An arginine in the middle of an exposed β-strand marks the site we are looking at on this eukaryotic acylphosphatase. Its side chain offers a partner two things: a long hydrocarbon stem to pack against and a positive charge at the tip. Our binder is a 75-residue miniprotein. Every structure and effect described here comes from computational prediction, and nobody has measured binding.

Here is the target: MAARKALMSVDYEVFGRVQGVFFRKYTWKKALELKLVGWVKNTKKNTVVGQVQGEKSNVERMKEWLTRTGSPSSRIERCVFSNEINIPTLNFKSFEIVRK

And here is the starting binder: DDFRITLEGRYIYIRRGGALVVLNLTEAFRAARASRFSPESRRERRRAYRYVRRHYRGRLSRRVLRAIRDLLLAQ

A model of the two together, with the target as the first chain:
């Protein structure tokens, strides 16, 4: 009970060569691998944004992946994480790619 | 304005409150490469700082940029 793993939520924005390189598809795959829920989309300013929620250690692994790896053809220059908070329950049922 | 800044490999972590900004300096070090010498030479670190300053002026405060300079050029 009190030793339950904390659920975390974090928003992200990824800068660099991150559109047109399947970044959202690989983000979706990685989120499923790490048992995370949330969403990812492209923005009009050529960035990728989203939100991930799940067990704290897996959220940290996702942050590392978004920072250092990304999709094979991507070139990640900067990543901003914000609104990193503990949450009592997940706010999404799955991880979705938001198109447009 | 309290922040913590750290360097791990080619990644700079800037933490302030509930926000984290991670700069991936792979391009900065690649662009700063003088030759196939040590990738962590002072010359390469100075060129990487100039890259960071040019690309992040106006997006990072002067205090943060100064801290990055000190982190890269300390020693």
């Amino acid at each position: 009970m009190a030793a339950r793993k904390a659920l975390m939520s974090v928003d992200y924005e990824v800068f660099g060569r991150v559109q047109g390189v399947f970044f959202r598809k690989y983000t979706w795959k990685k989120a499923l691998e790490l048992k995370l829920v949330g969403w990812v989309k492209n923005t009009k300013k050529n960035t990728v944004v989203g939100q991930v929620q799940g067990e704290k250690s897996n959220v940290e692994r996702m942050k590392e992946w978004l920072t250092r790896t990304g999709s094979p053809s991507s070139r990640i220059e900067r990543c901003v994480f914000s609104n990193e908070i503990n949450i009592p329950t997940l706010n999404f049922k799955s991880f979705e790619i938001v198109r447009k | 304005d309290d922040f913590r800044i750290t360097l791990e490999g080619r990644y700079i972590y800037i933490r302030r409150g509930g926000a984290l900004v991670v700069l991936n300096l792979t391009e900065a070090f690649r662009a700063a490469r003088a030759s196939r010498f040590s990738p962590e030479s002072r010359r390469e670190r100075r060129r990487a700082y100039r890259y960071v300053r040019r690309h992040y002026r106006g997006r990072l405060s002067r205090r943060v940029l100064r801290a990055i300079r000190d982190l890269l050029l300390a020693q």

That arginine is the target's Arg78. The binder's third strand pairs with its strand, hydrogen bonding to the backbone of target Glu77, Cys79 and Phe81, while the binder's first two strands reach a target helix bearing Thr67 and Arg68. Each step mutates the working design, the best binder so far. In our discussion, residues numbered up to 59 are the binder's, and those from 63 upward are the target's.

## Step 1: Along the pairing strand

We begin with p.Gly18Ile, p.Leu20Val, p.Val22Ala and p.Glu27Lys. Loop residue Gly18 grazes target residues 81 to 84. Leu20 and Val22 pack against Phe81 and supply backbone hydrogen bonds, Val22 also touches Thr67, and helical Glu27 rests on Arg75.

This set likely disfavors complex formation, and strongly, so we drop it. No reliable pose emerges. Shrinking both hydrophobic side chains may leave Phe81 poorly covered, though the other mutations could contribute.

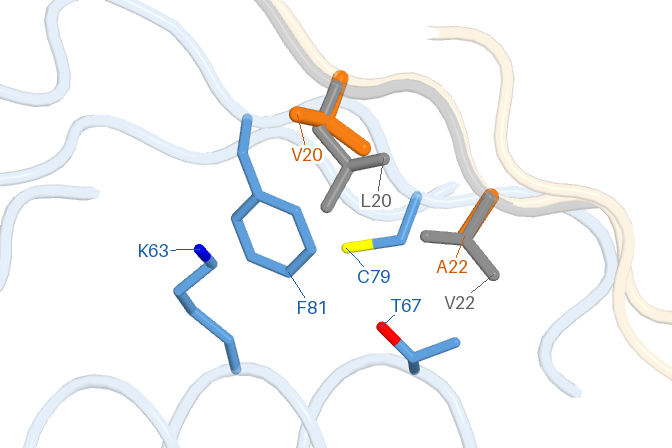
Here are p.Val22Ala and p.Leu20Val near Thr67 and Phe81, with old side chains gray, new ones orange and target residues blue. Only one of the repeated predictions is pictured each time, with dashes for its possible hydrogen bonds; the text follows the consensus of the predictions, so the two can differ.

## Step 2: Positions 8 and 21

Next come p.Glu8Ala and p.Val21Ile. Glu8, on the first strand, forms a salt bridge with target Arg68, and Val21, on the third, packs against Arg78 and Val80.

Introduced into this binder, the pair is a neutral change for predicted binding, and we do not keep it. Ile21 preserves the packing, while Ala8 has no lasting contact. The salt bridge seems dispensable, unless isoleucine offsets its loss.

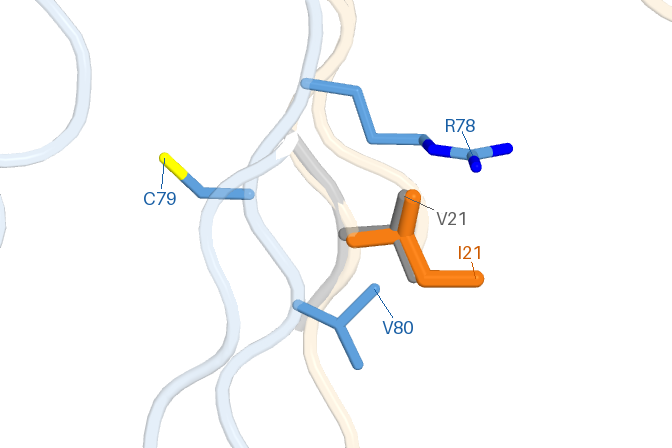
We see p.Val21Ile beside target Arg78 and Val80.

## Step 3: Two strands and their loop

Now take p.Tyr13Ser, p.Gly18Gln, p.Val21Asn and p.Asn24Arg. Tyr13, on the second strand, hydrogen bonds to target Arg68. Gly18 skims the site's edge, Val21 covers Arg78 and Val80, and Asn24 hydrogen bonds to the backbone of Ile76 and Glu77.

In the working design, these produce a large predicted loss in binding and are discarded. The complex cannot be placed with confidence. Plausibly, serine is too short to reach Arg68, asparagine too polar for Val80, or arginine repelled by the target's own arginines.

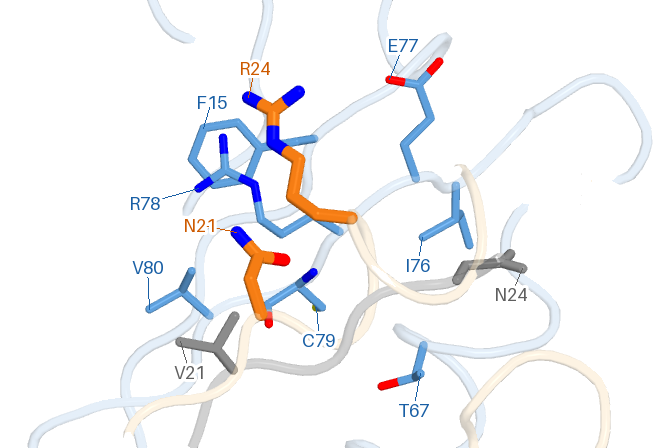
Overlaid on the earlier pose, p.Asn24Arg and p.Val21Asn appear along target Ile76 to Val80.

## Step 4: Positions 13 and 24

With p.Tyr13Phe and p.Asn24Thr, we remove the hydroxyl from the residue bonded to target Arg68 and the amide from the one bonded to Ile76.

Of the two designs, the better predicted binder is the working design, by far, and it stays. The variant has no dependable pose. Phenylalanine cannot make tyrosine's hydrogen bond, a possible cause, but threonine's branching may also matter.

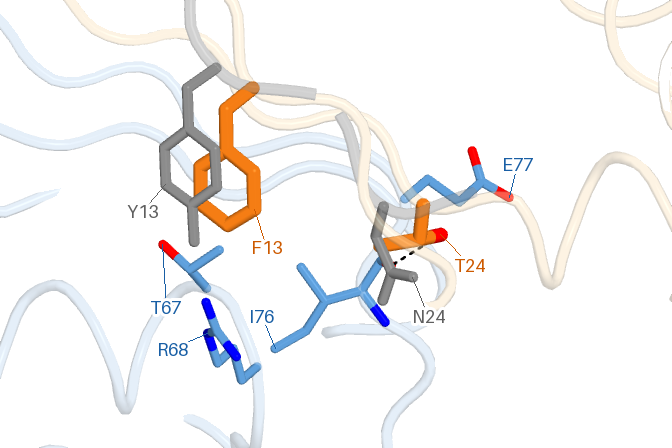
This view shows p.Asn24Thr and p.Tyr13Phe with target Arg68, Ile76 and Glu77.

## Step 5: Position 31

The single mutation p.Ala31Arg changes a loop residue that makes no regular contact with the target.

With the working design as the baseline, it leaves predicted affinity about level and is not adopted. Arg31 only brushes target Glu77, probably too fleetingly for their opposite charges to help.

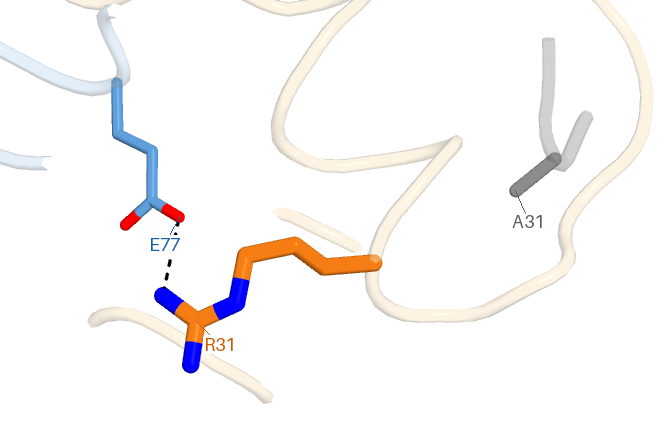
With the old binder overlaid on the new pose, p.Ala31Arg appears near target Glu77.

## Step 6: The strand's end and a loop

We combine p.Leu23Ile, p.Asn24Ser, p.Ala31Arg and p.Ala34Gly. Leu23 lies against target Arg78, Asn24 engages Ile76 and Glu77, and both loop alanines stay clear of the target.

The combination likely favors complex formation, and all four mutations enter the working design. Ile23 still packs on Arg78. Ser24 keeps the backbone bond and packing with Glu77 but lets go of Ile76, while Arg31 and Gly34 make no persistent contact. Isoleucine's preference for strands may help, but we cannot credit any one mutation.

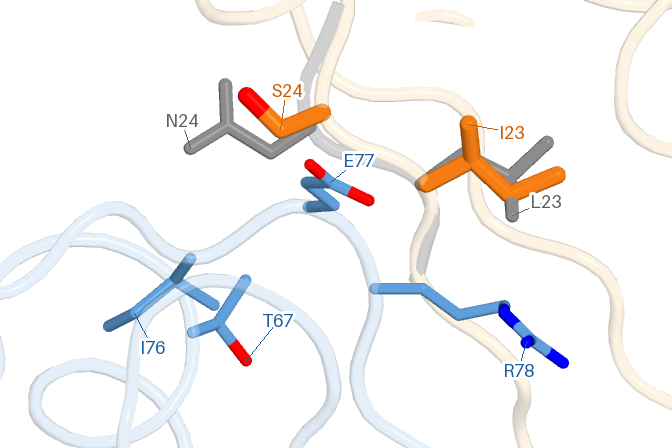
Here p.Asn24Ser and p.Leu23Ile lie alongside target Ile76, Glu77 and Arg78.

## Step 7: Around Phe81

Consider p.Tyr11Asp, p.Ala19Glu, p.Leu20Met and p.Val22Ser. Tyr11, on the second strand, packs against target Thr67 and Arg68. Ala19 lightly touches Phe81 and Ser82, Leu20 leans on Phe81, and Val22 spans Thr67 and Phe81.

Introduced into this binder, they are a major setback for predicted binding, and we leave them behind. No convincing pose remains. Aspartate and serine put small polar groups where a ring and a hydrophobic side chain covered the target, which may explain it.

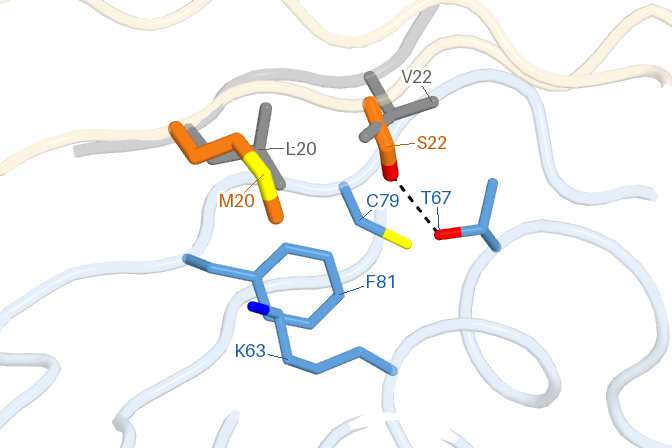
We see p.Val22Ser and p.Leu20Met near target Thr67, Cys79 and Phe81.

## Step 8: Around Arg78

The mutations are p.Glu8Gln, p.Ile23Lys, p.Tyr51Phe and p.Arg59His. Glu8 now only grazes target Arg68, Ile23 packs on Arg78, and helical Tyr51 is off the interface. Loop residue Arg59 holds its positive charge close to Arg78.

Introduced into the working design, they produce a steep loss in computed binding and are rejected. The pose becomes uncertain. One suspect is Lys23, which replaces hydrophobic packing with a like charge beside Arg78.

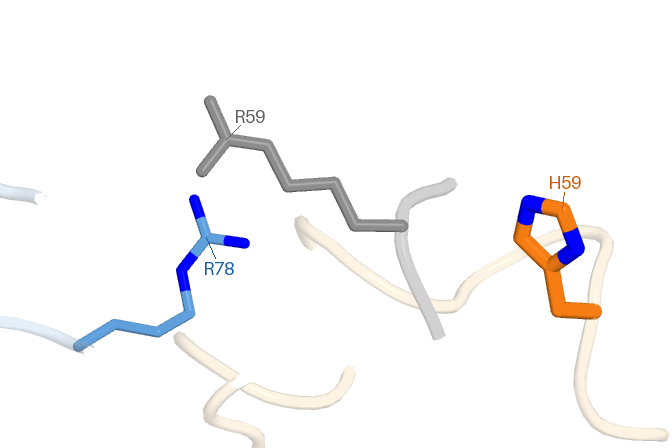
Superimposed on the earlier pose, p.Arg59His is shown by target Arg78.

## Step 9: Position 59

On its own, p.Arg59Glu reverses the charge of the loop residue lying near target Arg78.

Of the two designs, the better predicted binder is the variant, which becomes our working design. Glu59 forms a salt bridge with Arg78. Since nothing else is mutated, we can reasonably infer that turning repulsion into attraction accounts for the gain.

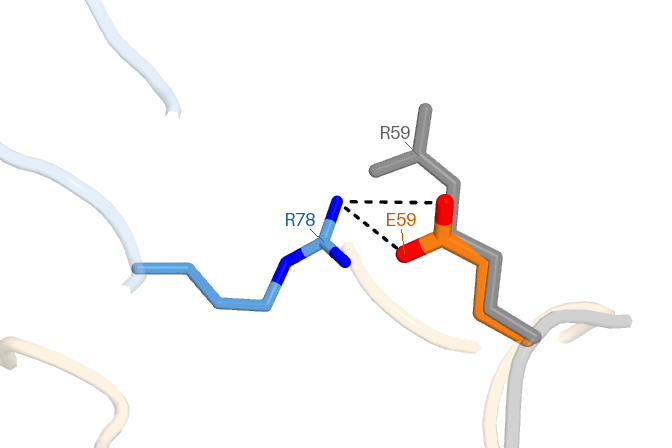
This close-up shows p.Arg59Glu and target Arg78.

## Step 10: Position 13

Now p.Tyr13Trp enlarges the ring that hydrogen bonds to target Arg68.

Against the working design, it sharply lowers predicted affinity, so tyrosine stays. Trp13 makes no stable contact, and Glu8's salt bridge to Arg68, present in the working design, disappears, although Arg31 gains one with Glu77. Like serine and phenylalanine earlier, tryptophan lacks a hydroxyl at the end of a ring, which may be what Arg68 needs.

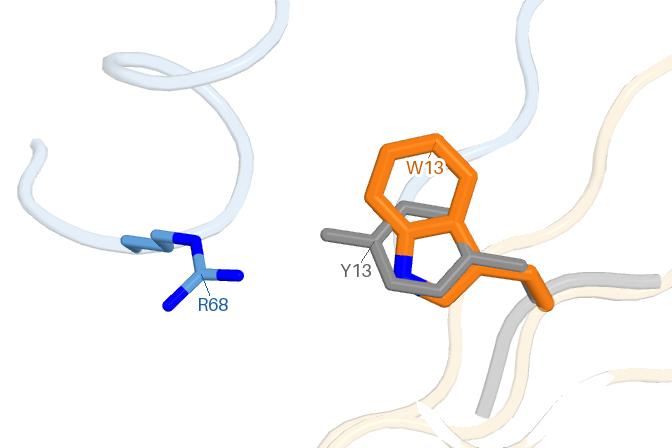
Here is p.Tyr13Trp with target Arg68.

## Step 11: Position 18

With p.Gly18Val, we add a side chain where the loop skims target Phe81 to Glu84.

This likely disfavors complex formation, and we keep glycine. Val18 packs on Asn83 and Arg31 pairs with Glu77, but binder Arg15 comes close to the positive Lys63. That repulsion, or the loss of glycine's backbone freedom, may outweigh the added contacts.

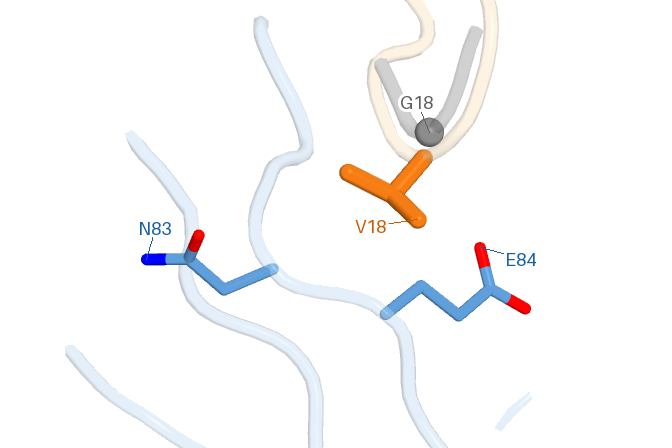
We see p.Gly18Val next to target Asn83 and Glu84.

## Step 12: Positions 24 and 27

Take p.Ser24Tyr and p.Glu27Asp. Ser24 pairs with and packs against target Glu77, while Glu27 now just brushes Arg75.

Introduced into this binder, the pair is a severe setback for expected binding and goes no further. Both new residues retain the old contacts, but binder Arg30 loses its packing on Arg75, along with that close approach of like charges. Tyrosine's bulk may disturb this corner, though the contacts do not clearly explain so large a loss.

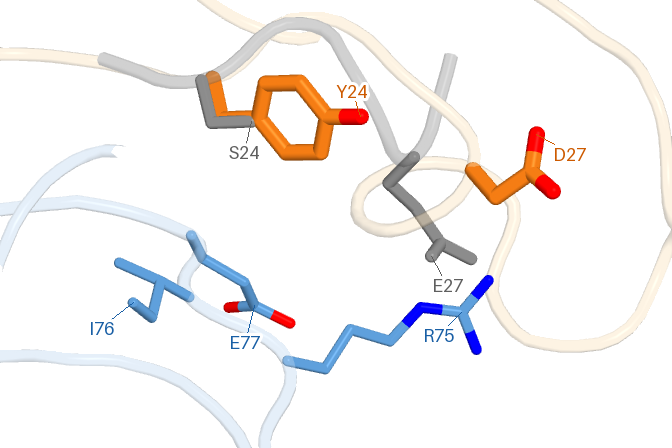
This view places p.Ser24Tyr and p.Glu27Asp by target Arg75, Ile76 and Glu77.

## Step 13: Positions 19 and 55

Next are p.Ala19Val and p.His55Arg. Ala19, on the pairing strand, grazes target Phe81, and His55, on the second helix, has no consistent partner.

In the working design, they produce a predicted gain in binding, and we carry both forward. Val19 lightly touches Val80, Phe81 and Ser82. Arg55 forms a salt bridge with Glu77, though it also approaches Arg78. The bridge may help, as may valine's strand preference, and we cannot separate them.

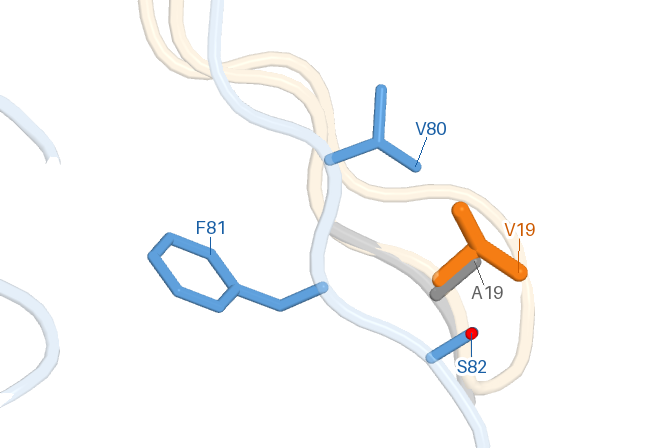
Here p.Ala19Val appears beside target Val80, Phe81 and Ser82.

## Step 14: Position 28

The mutation p.Ala28Leu enlarges a residue in the first helix that has no steady contact with the target.

Of the two designs, the working design is much the better predicted binder, and we retain it. Leu28 does not engage the target either. Yet Glu27 settles against Arg75 and Glu77, and Arg31 replaces Arg55 as Glu77's salt-bridge partner. Perhaps the extra bulk shifts the binder's helices.

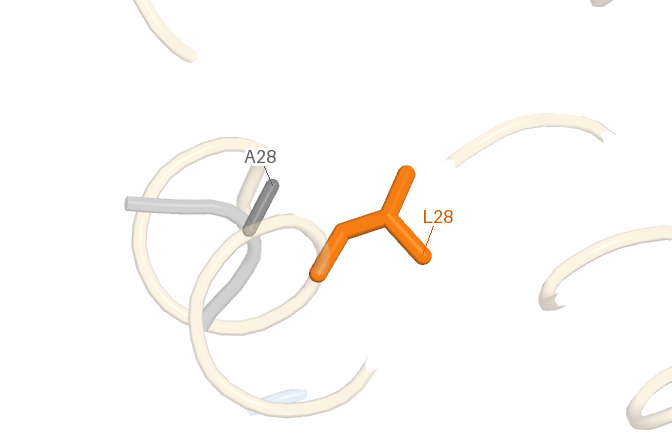
We see p.Ala28Leu, with no target residue near enough to draw.

## Step 15: Across the interface

We try p.Tyr11Gln, p.Val19Leu, p.Val22Glu and p.Arg30Ile. Tyr11 covers target Thr67 and Arg68, and Val19 skims Val80 to Ser82. Val22 packs on Thr67 and pairs with Cys79, while loop residue Arg30 lies against Arg75 despite their like charges.

Relative to the working design, these greatly lower modelled affinity and are set aside. We get no trustworthy pose. As in step 7, positions 11 and 22 both turn polar, and burying Glu22 would probably be costly.

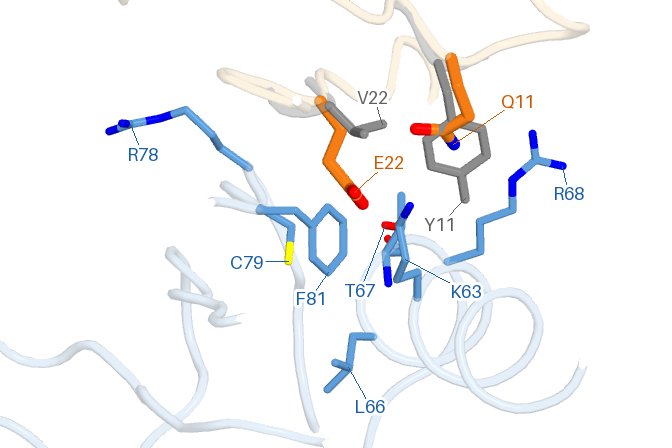
Laid onto the earlier pose, p.Val22Glu and p.Tyr11Gln appear near target Thr67, Arg68 and Cys79.

## Step 16: Positions 20 and 22

Now come p.Leu20Glu and p.Val22Trp. Leu20 packs on target Phe81 and Val22 on Thr67, and both take part in strand pairing.

The pair likely disfavors complex formation, so it is not kept. The backbone bonds survive, Trp22 packs on Thr67 and Phe81, and Glu27 on Arg75. Glu20 bridges to Lys63 but stops packing on Phe81 and nears the negative Glu84. Both Glu8 and Tyr13 lose Arg68, perhaps because tryptophan pushes their strands away.

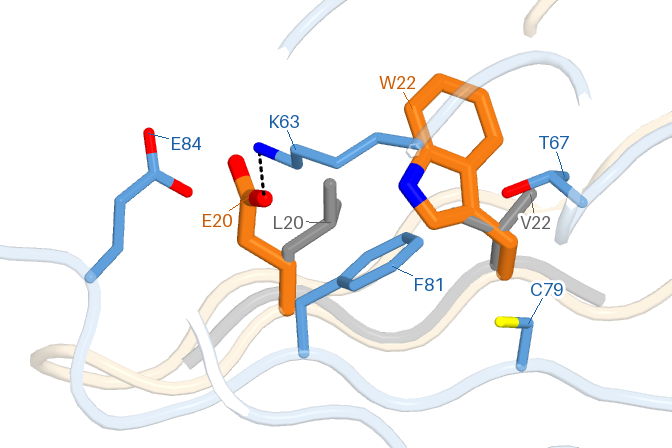
This close-up shows p.Val22Trp and p.Leu20Glu with target Lys63, Thr67, Phe81 and Glu84.

## Step 17: Positions 5 and 21

We pair p.Ile5Val with p.Val21Ile. Ile5, on the first strand, is off the interface, and Val21 rests against target Arg78 and Val80.

Introduced into this binder, they are a neutral change for computed binding, and the working design stands. Val5 stays out of contact, and Ile21 packs on Val80 but no longer on Arg78. As in step 2, either branched hydrophobic residue seems acceptable at 21.

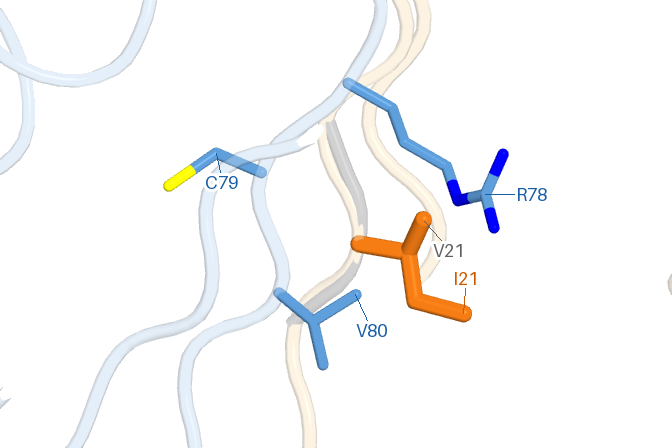
Here is p.Val21Ile near target Arg78, Cys79 and Val80.

## Step 18: Position 8

With p.Glu8Asp, we shorten the side chain that forms a salt bridge with target Arg68.

In the working design, this produces a loss in predicted binding, so glutamate stays. Asp8 keeps the bridge, but Arg55 loses Glu77, and Glu27 packs on Arg75 through Glu77. Since alanine was tolerated in step 2, the trouble may be that a shorter acid pulls the binder out of position to reach Arg68.

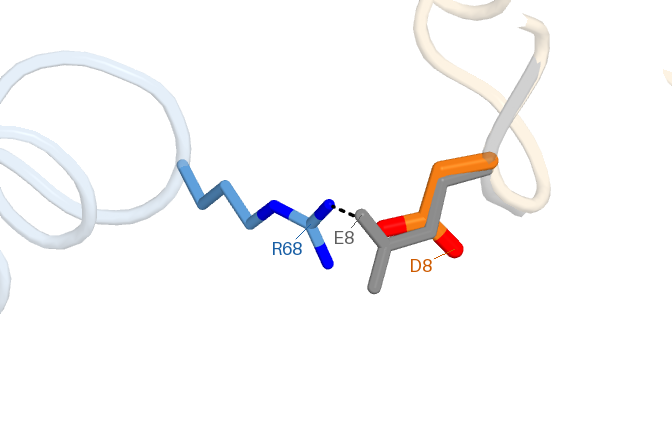
We see p.Glu8Asp facing target Arg68.

## Step 19: Strands and the second helix

Here we have p.Glu8Trp, p.Val22His, p.Arg55Gln and p.Tyr56Asp. Glu8 bridges to target Arg68, and Val22 meets Thr67 and Cys79. On the second helix, Arg55 bridges to Glu77 and Tyr56 packs on Arg78.

Of the two designs, the better predicted binder is the working design, by a wide margin. The variant yields no credible pose. Removing charge pairs and packing together probably costs too much, though no single cause is isolated.

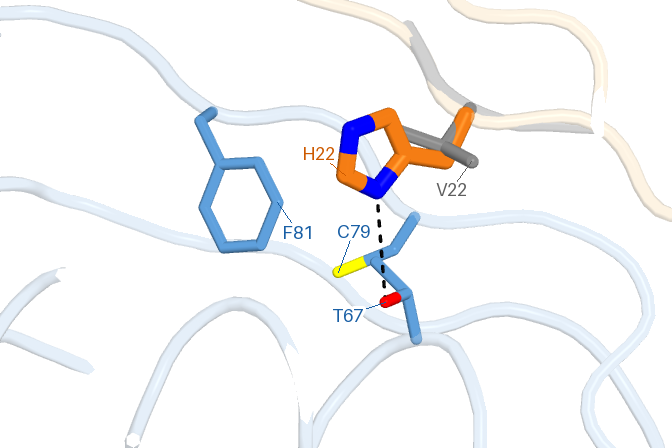
This view shows p.Val22His among target Thr67, Cys79 and Phe81.

## What this target asks of a binder

The best design comes from step 13. It carries p.Ala19Val, p.Leu23Ile, p.Asn24Ser, p.Ala31Arg, p.Ala34Gly, p.His55Arg and p.Arg59Glu. Its interface is modelled with confidence, and its predicted binding is far better than at the start.

Its sequence is: DDFRITLEGRYIYIRRGGVLVVISLTEAFRRARGSRFSPESRRERRRAYRYVRRRYRGELSRRVLRAIRDLLLAQ

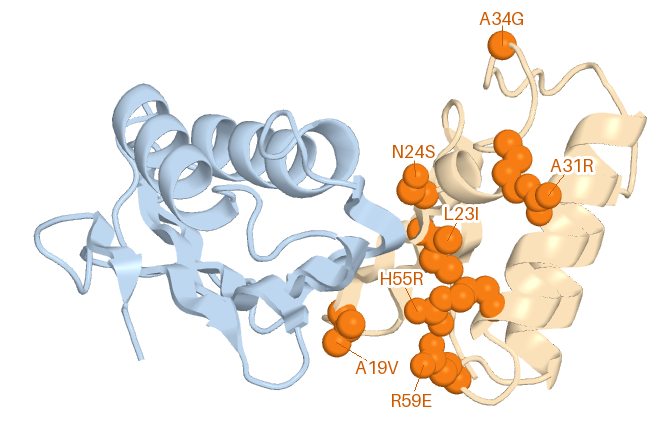
The final complex has the target in pale blue and the binder in pale orange, with orange spheres for side chains changed from the start.

The predictions favor a binder strand that pairs through positions 20, 22 and 24 with target Phe81, Cys79 and Glu77. They favor hydrophobic side chains along it: leucine at 20 against Phe81, valine or isoleucine at 21 against Val80, and valine at 22 against Thr67, followed by a small serine at 24. Much of this rests on combined mutations, so the individual preferences are tentative.

Around target Arg78, they favor packing from Ile23 and Tyr56 and, most clearly, a negative charge at 59. Arginine at 55 appears to suit neighboring Glu77. On the target's helix, they favor Tyr11 for packing and Tyr13 for its hydrogen bond to Arg68, whereas the salt bridge from Glu8 looks less important.

The predictions argue against tryptophan at 13, aspartate at 8, valine for Gly18 and leucine for Ala28, and less directly against polar replacements at 11 and 20 to 23. Several of these variants gain contacts and still fare worse, so a new contact seems worthwhile only when the rest of the interface stays in place.